Our starting design is a minibinder of 82 residues that, in the model, lays its second and third helices against the thiamine biosynthesis protein ThiS from Myxococcota.

Target sequence: MGLRLACRPLKPIDARRAREYAKHAMPSVHLTRHLYTFFPHLEGQHLIVEASTAGEVVAALEKLAPGIGFYICDERGRLRTHVNIFVGKQMIRDRKGLTDAVAADDEVHILQALSGG

Starting binder sequence: PRRRFTRADKEALTAAVIAALERDGEPLDDDDREQVDRMADARYEYAKAHPDALVSERGLERMFDIVYDTVRADVRAKRANR

Co-folded model of the target and the binder:
């Protein structure tokens, strides 16, 4: 019985590099305009961040504008009840862990549904 | 006229939002007051990191409205879940 298994790419460069590239996804991020009142230099920018989950998007935004994460999530990291995150046209499903996957060419929208305004 | 957002502005925003919510009949617990303070503080920390991030009087009014509306929504959501 041959040892072709040893010659198989057990270091499947393409598979590992695919996981590595997924960790370096670069989605576009669109913010509700209310956030520009607090972080004005983000207005008008084409925001592209390194993130592969909804939670990583928020963390990347925090690096760009310290404090912005608390407007999106509470102190435990859970999405605020009046805030929604869309990946493309689909609302994220995990509001507590923010584990929803984000691909490199996805557009992520962070929206606030506040009454009166 | 645009100017820097200062620690005094952060303290005034915090106090004004809390006073307005209580005046408008929204009962606040200590966690709600902390939320107001942390939201205002985040803008102050941003201003320290970005010295050219100026604010106008209309910008201050918008900050008030956004913090007020956000905390009111959170307070009401907590009460609806009890």
């Amino acid at each position: 019985m041959g040892l072709r298994l040893a010659c198989r790419p057990l270091k499947p460069i393409d598979a590992r590099r695919a996981r590595e590239y997924a960790k370096h996804a670069m989605p576009s991020v669109h913010l509700t305009r209310h956030l520009y009142t607090f972080f004005p230099h983000l207005e008008g920018q084409h925001l592209i961040v390194e993130a592969s989950t909804a939670g990583e998007v928020v963390a990347a935004l925090e690096k760009l504008a310290p404090g912005i994460g608390f407007y999106i999530c509470d102190e435990r990291g859970r999405l605020r009840t009046h805030v929604n995150i869309f990946v493309g046209k689909q609302m994220i499903r995990d509001r507590k862990g923010l584990t929803d996957a984000v691909a490199a060419d996805d557009e992520v929208h962070i929206l606030q549904a506040l009454s009166g305004g | 006229p645009r100017r820097r957002f200062t620690r005094a502005d952060k303290e005034a925003l915090t106090a004004a939002v809390i006073a307005a919510l209580e005046r408008d009949g929204e009962p606040l617990d200590d966690d709600d007051r902390e939320q107001v303070d942390r939201m205002a503080d985040a803008r102050y920390e941003y201003a320290k990191a970005h010295p050219d991030a100026l604010v106008s009087e209309r910008g201050l009014e918008r900050m008030f409205d956004i913090v007020y509306d956000t905390v009111r929504a959170d307070v009401r959501a907590k009460r609806a879940n009890r």

The binder's second helix covers the target's Phe70, Tyr71 and the stretch from Phe38 to His41, while its third runs past Phe38 toward Arg80 and His82. All structures here are computed, so every effect on binding is a prediction rather than a measurement. Changes are always in the binder, and each candidate is compared with the template, the best design so far.

We begin with Arg38Phe/Arg43Val, replacing second-helix arginines that lie against the target's Phe70 and Phe38, respectively. Predicted affinity decreases. The candidate has no reliable placement, so the contacts cannot tell us why.

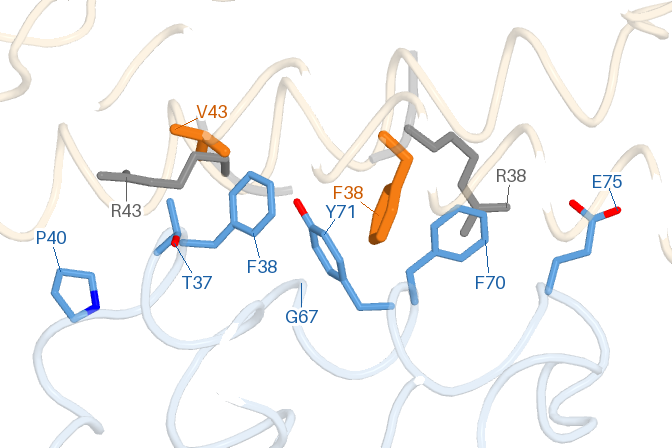
Arg38Phe/Arg43Val near the target's Phe38 and Phe70, with old side chains gray, new ones orange and target residues blue. Each close-up shows one of several predicted models, with close polar atoms joined by dashes; the description keeps to bonds found in a majority of the models.

Next comes Tyr46Met/Met63Tyr/Asp74Gln/Ala77Gln. Tyr46 touches the target's Phe39 and Pro40 and hydrogen-bonds to His41, Met63 rests on Phe38, Asp74 bonds with Arg80 and His82, and Ala77 grazes Thr81. The predicted effect is negative. The binding mode is uncertain, though losing Tyr46's hydroxyl or Asp74's charge could contribute.

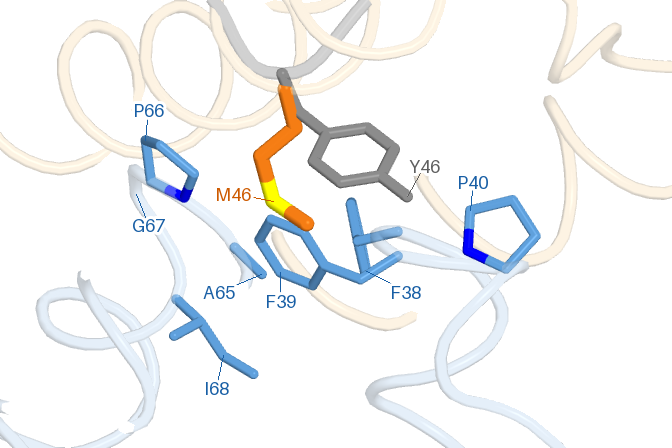
Tyr46Met, overlaid on the template's pose, near the target's Phe39, Pro40 and Pro66.

Ala49Gln lengthens a second-helix residue with no consistent target contact. Predicted affinity is essentially unchanged. The model cannot place this candidate with confidence, and the template stays.

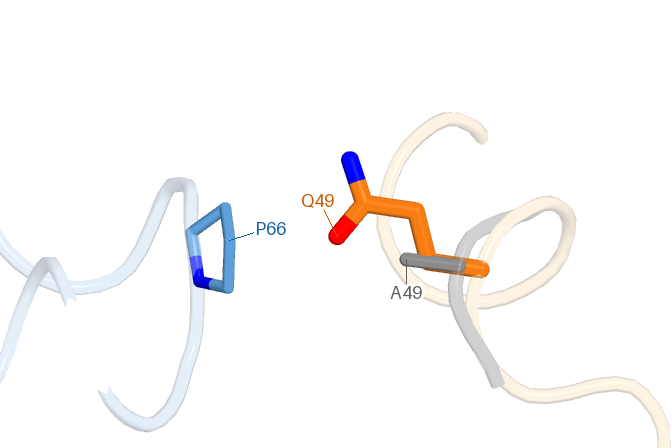
Ala49Gln beside the target's Pro66.

In Gln35Asp/Ile66Asn, the glutamine sits against the target's Phe70, and the third-helix isoleucine against His34, Thr37 and Phe38. Predicted affinity increases greatly, and this becomes the template. Asp35 forms a salt bridge with the target's Arg80, while Asn66 still touches Phe38 and hydrogen-bonds to Gln112. The binder's Thr70 also gains a hydrogen bond to His82. Matching polar partners probably explains the gain, although we cannot divide the credit between the changes.

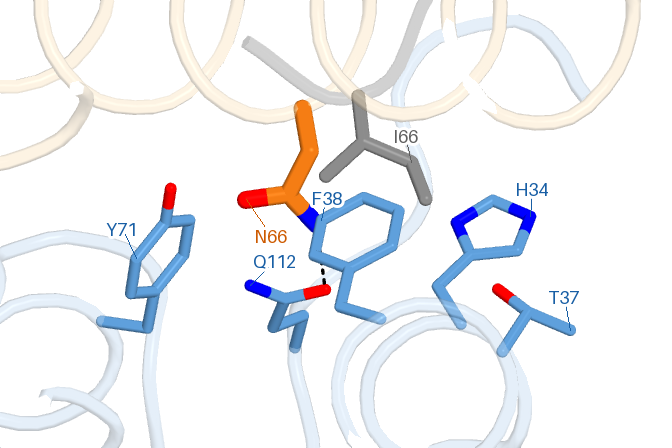
Ile66Asn among the target's His34, Thr37, Phe38 and Gln112.

Val36Ile/Ala49Gln alters a valine with no lasting target contact and an alanine that now brushes the target's Pro66. Here the predicted effect is negative. Neither new side chain engages the target steadily, and the contacts leave the decline unexplained.

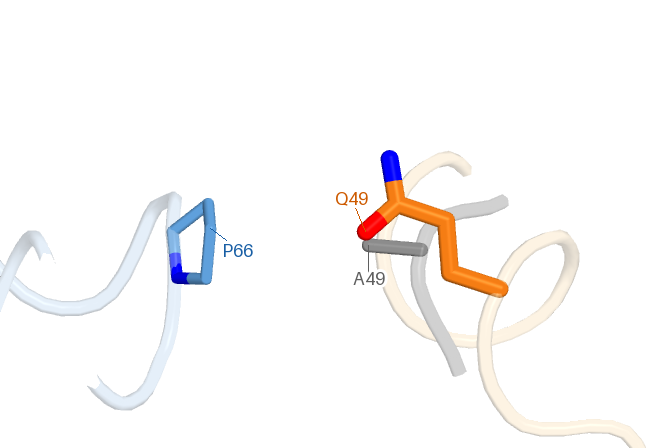
Ala49Gln with the target's Pro66.

Asp69Ile replaces a third-helix aspartate that hydrogen-bonds to the target's Ser115. Predicted affinity decreases sharply. No dependable pose emerges, but isoleucine's side chain cannot make that bond, which suggests a need for polarity here.

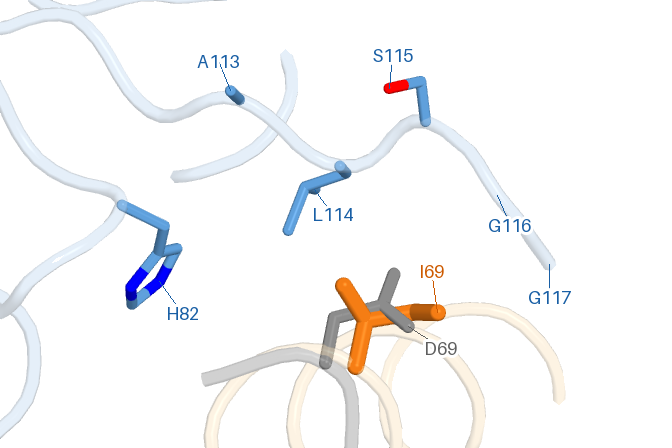
Asp69Ile near the target's His82, Leu114 and Ser115.

Now consider Glu45Arg/Ala49Gln/Glu61Arg/Asp69Glu. Glu45 and Ala49 skim the target's Pro66, Glu61 has no regular partner, and Asp69 bonds to Ser115. The predicted effect is positive, and all four changes enter the template. Gln49 settles against Pro66, Glu69 preserves the Ser115 bond, Arg45 lightly touches Gly67 and Phe70, and Arg61 remains unengaged. The added packing may help, but Gln49 brought no gain in earlier candidates, and no change can be singled out.

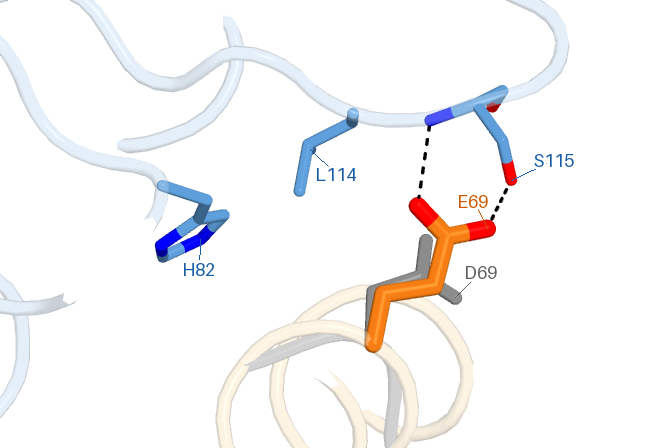
Asp69Glu beside the target's His82, Leu114 and Ser115.

Ala42Lys/Tyr46Arg/Thr70Val/Ala73Gly spans both helices. Ala42 sits on the target's Gly67, Tyr46 covers Phe39 to His41 and Ala65, Thr70 meets Arg80 and bonds to His82, and Ala73 touches Thr81. We see a large decrease in predicted affinity. With no trustworthy pose, we can only suspect crowding by lysine, the missing ring and hydroxyls, or a helix loosened by glycine.

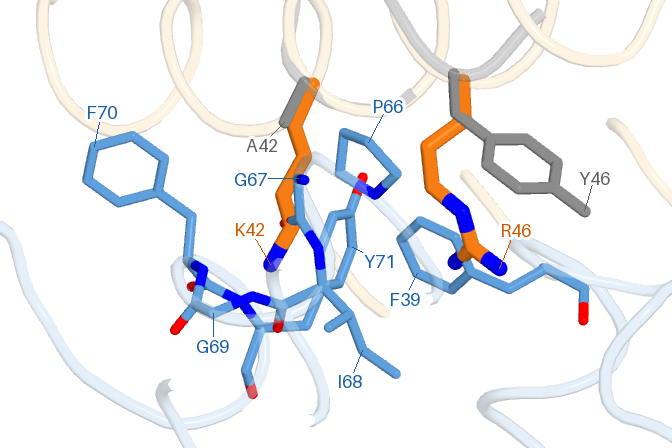
Tyr46Arg/Ala42Lys, superimposed on the template's pose, near the target's Phe39, Pro66 and Gly67.

Met39Ala/Val67Ile changes residues that both rest against the target's Tyr71, with Met39 also hydrogen-bonding to it through the backbone. The predicted effect is strongly negative. The placement is unresolved, but shrinking one side chain and enlarging the other may spoil the fit around that ring.

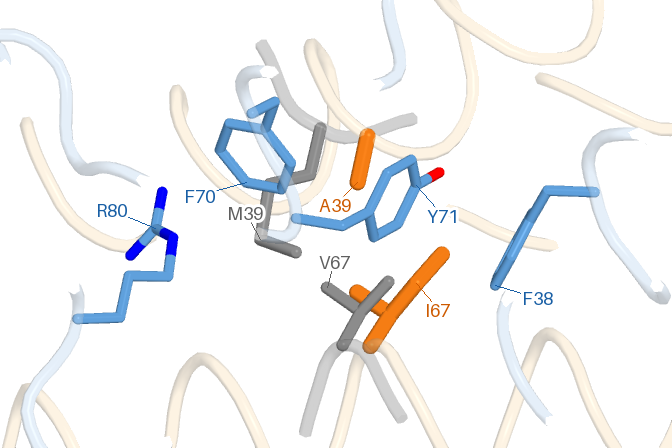
Met39Ala/Val67Ile around the target's Phe38, Phe70 and Tyr71.

Gly59Ile adds a side chain where the third helix only just reaches the target's Thr37. Predicted affinity increases, and the change is carried forward. Ile59 packs against Thr37, probably filling space that glycine left empty, and replacing glycine may also steady the helix.

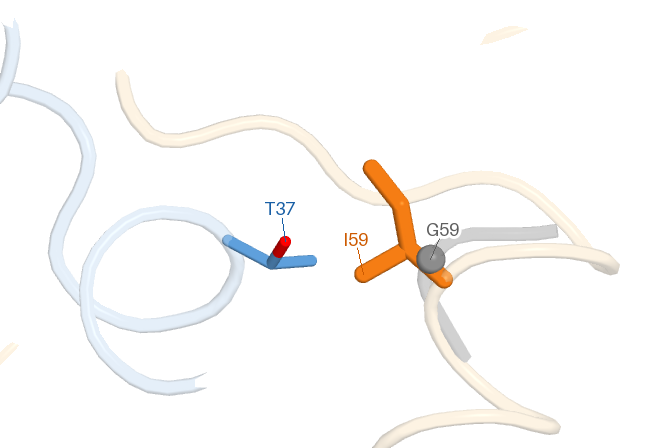
Gly59Ile next to the target's Thr37.

Asp65Ser shortens a third-helix residue in glancing contact with the target's Gly117. The predicted effect is neutral, so the template keeps Asp65. Ser65 finds no steady partner, suggesting that this contact matters little.

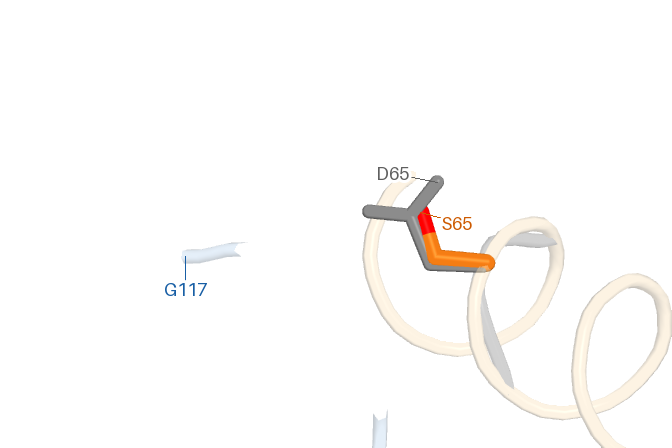
Asp65Ser near the target's Gly117.

With Ala40Gly, we remove a second-helix methyl group that scarcely touches the target's Tyr71. Predicted affinity decreases steeply. The model finds no convincing pose, and so slight a contact hardly explains the loss. Glycine may instead destabilize the helix.

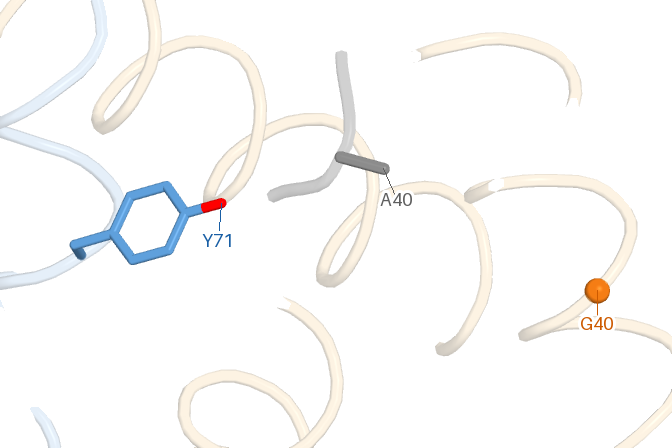
Ala40Gly, placed on the template's pose, beside the target's Tyr71.

Then comes Arg38Glu/Arg43Lys/Asp65Ser/Glu69Arg. In this template, Arg38 lies on the target's Phe70 and forms a salt bridge with Glu75, while Arg43 packs against Phe38 and bonds to its backbone. Asp65 grazes Gly117, and Glu69 brushes Leu114 and Ser115. The predicted effect is markedly negative. Glu38 keeps Phe70 but puts negative charge near Glu75, so repulsion is a likely contributor. Lys43 retains the backbone bond without the packing, Ser65 is unengaged, and Arg69 meets Leu114. The template's salt bridge from Arg45 to the target's Glu62 also disappears.

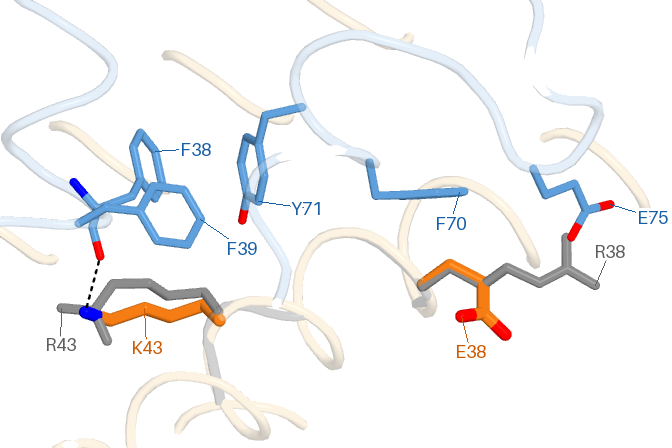
Arg43Lys/Arg38Glu facing the target's Phe38, Phe70 and Glu75.

Asp35Tyr/Arg38Leu/Met39Phe/Arg43Gly reworks the second helix. Asp35, Arg38 and Met39 all touch the target's Phe70 and engage Arg80, Glu75 and Tyr71, respectively, while Arg43 holds Phe38. Predicted affinity decreases substantially. The pose is undetermined, but these uncharged replacements cannot form salt bridges, and the new rings may crowd the site.

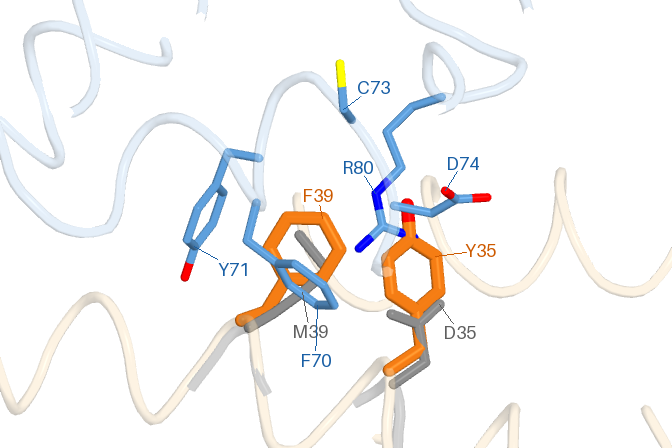
Met39Phe/Asp35Tyr, laid over the template's pose, near the target's Phe70, Tyr71 and Arg80.

Arg38Asp/Arg43Val returns to the arginines that engage the target's Phe70 and Glu75, and its Phe38. The result is a large decrease in predicted affinity. Asp38 stays on Phe70 but brings like charge close to Glu75, and Val43 touches Tyr71 instead of Phe38. The binder also loses its contacts with Glu62 and Pro66. Repulsion and the missing backbone bond to Phe38 plausibly both matter.

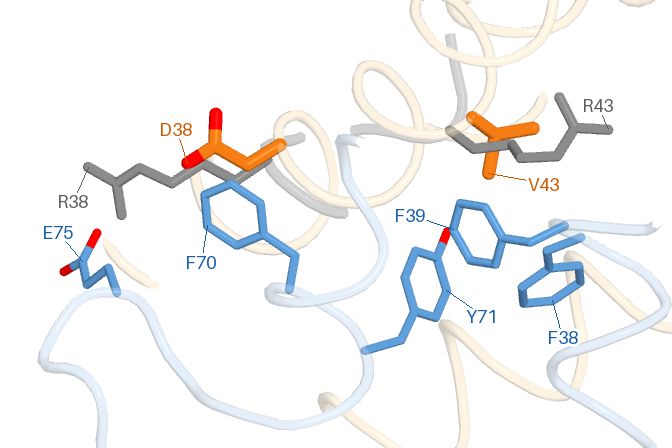
Arg38Asp/Arg43Val among the target's Phe38, Phe70, Tyr71 and Glu75.

In Asp35Thr/Arg45Glu/Gln49Glu/Asn66Ile, the original residues pair with the target's Arg80, Glu62, Pro66 and Gln112, respectively. The predicted effect is negative. Thr35 touches only Phe70, neither glutamate finds a steady partner, and Ile66 packs against His34, Thr37 and Phe38 without the Gln112 bond. The binder's Arg38 also releases Glu75. The added nonpolar contact apparently fails to make up for the lost polar pairings.

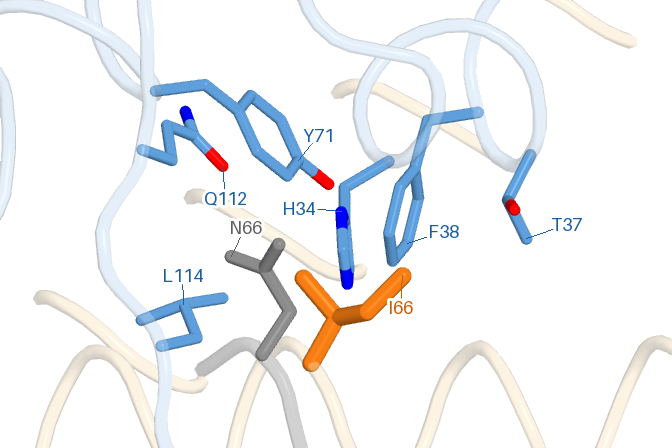
Asn66Ile near the target's His34, Thr37, Phe38 and Gln112.

The best design overall therefore carries Gln35Asp/Glu45Arg/Ala49Gln/Gly59Ile/Glu61Arg/Ile66Asn/Asp69Glu. Its predicted affinity is far higher than that of the start, and its interface is modeled with confidence.

Final binder sequence: PRRRFTRADKEALTAAVIAALERDGEPLDDDDREDVDRMADARYRYAKQHPDALVSERILRRMFDNVYETVRADVRAKRANR

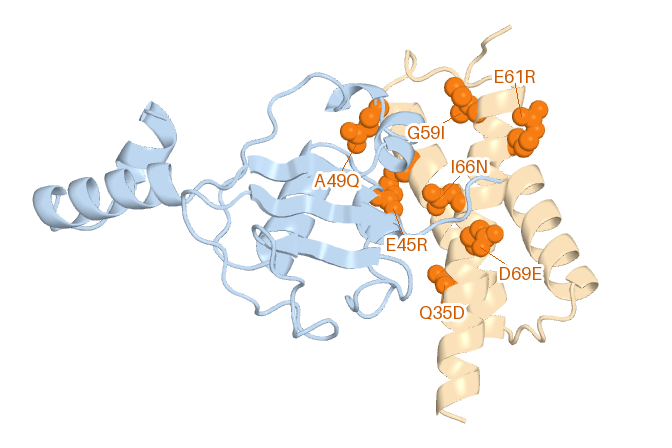
The final complex, with the target pale blue, the binder pale orange and side chains that differ from the start as orange spheres.

So what does this target want? The predictions favor close packing on its aromatic residues, surrounded by matched polar groups. On the binder, that means nonpolar Met39, Met63 and Val67 against the target's Phe70, Tyr71 and Phe38, a small Ala42 over Gly67, and Tyr46 offering a ring and hydrogen bonds at His41. Around these, the predictions favor acidic Asp35 and Asp74 facing the target's Arg80, basic Arg38 and Arg45 facing Glu75 and Glu62, and Arg43 reaching the backbone of Phe38. Asn66 and Thr70 supply hydrogen bonds to Gln112 and His82.

Most of these preferences come from grouped changes and remain tentative. Single changes support isoleucine at binder position 59, alanine over glycine at 40, and a polar residue over isoleucine at 69, while 65 tolerates serine. The predictions argue against negative charge at position 38, new glycines in the helices, and trading paired polar side chains for nonpolar ones.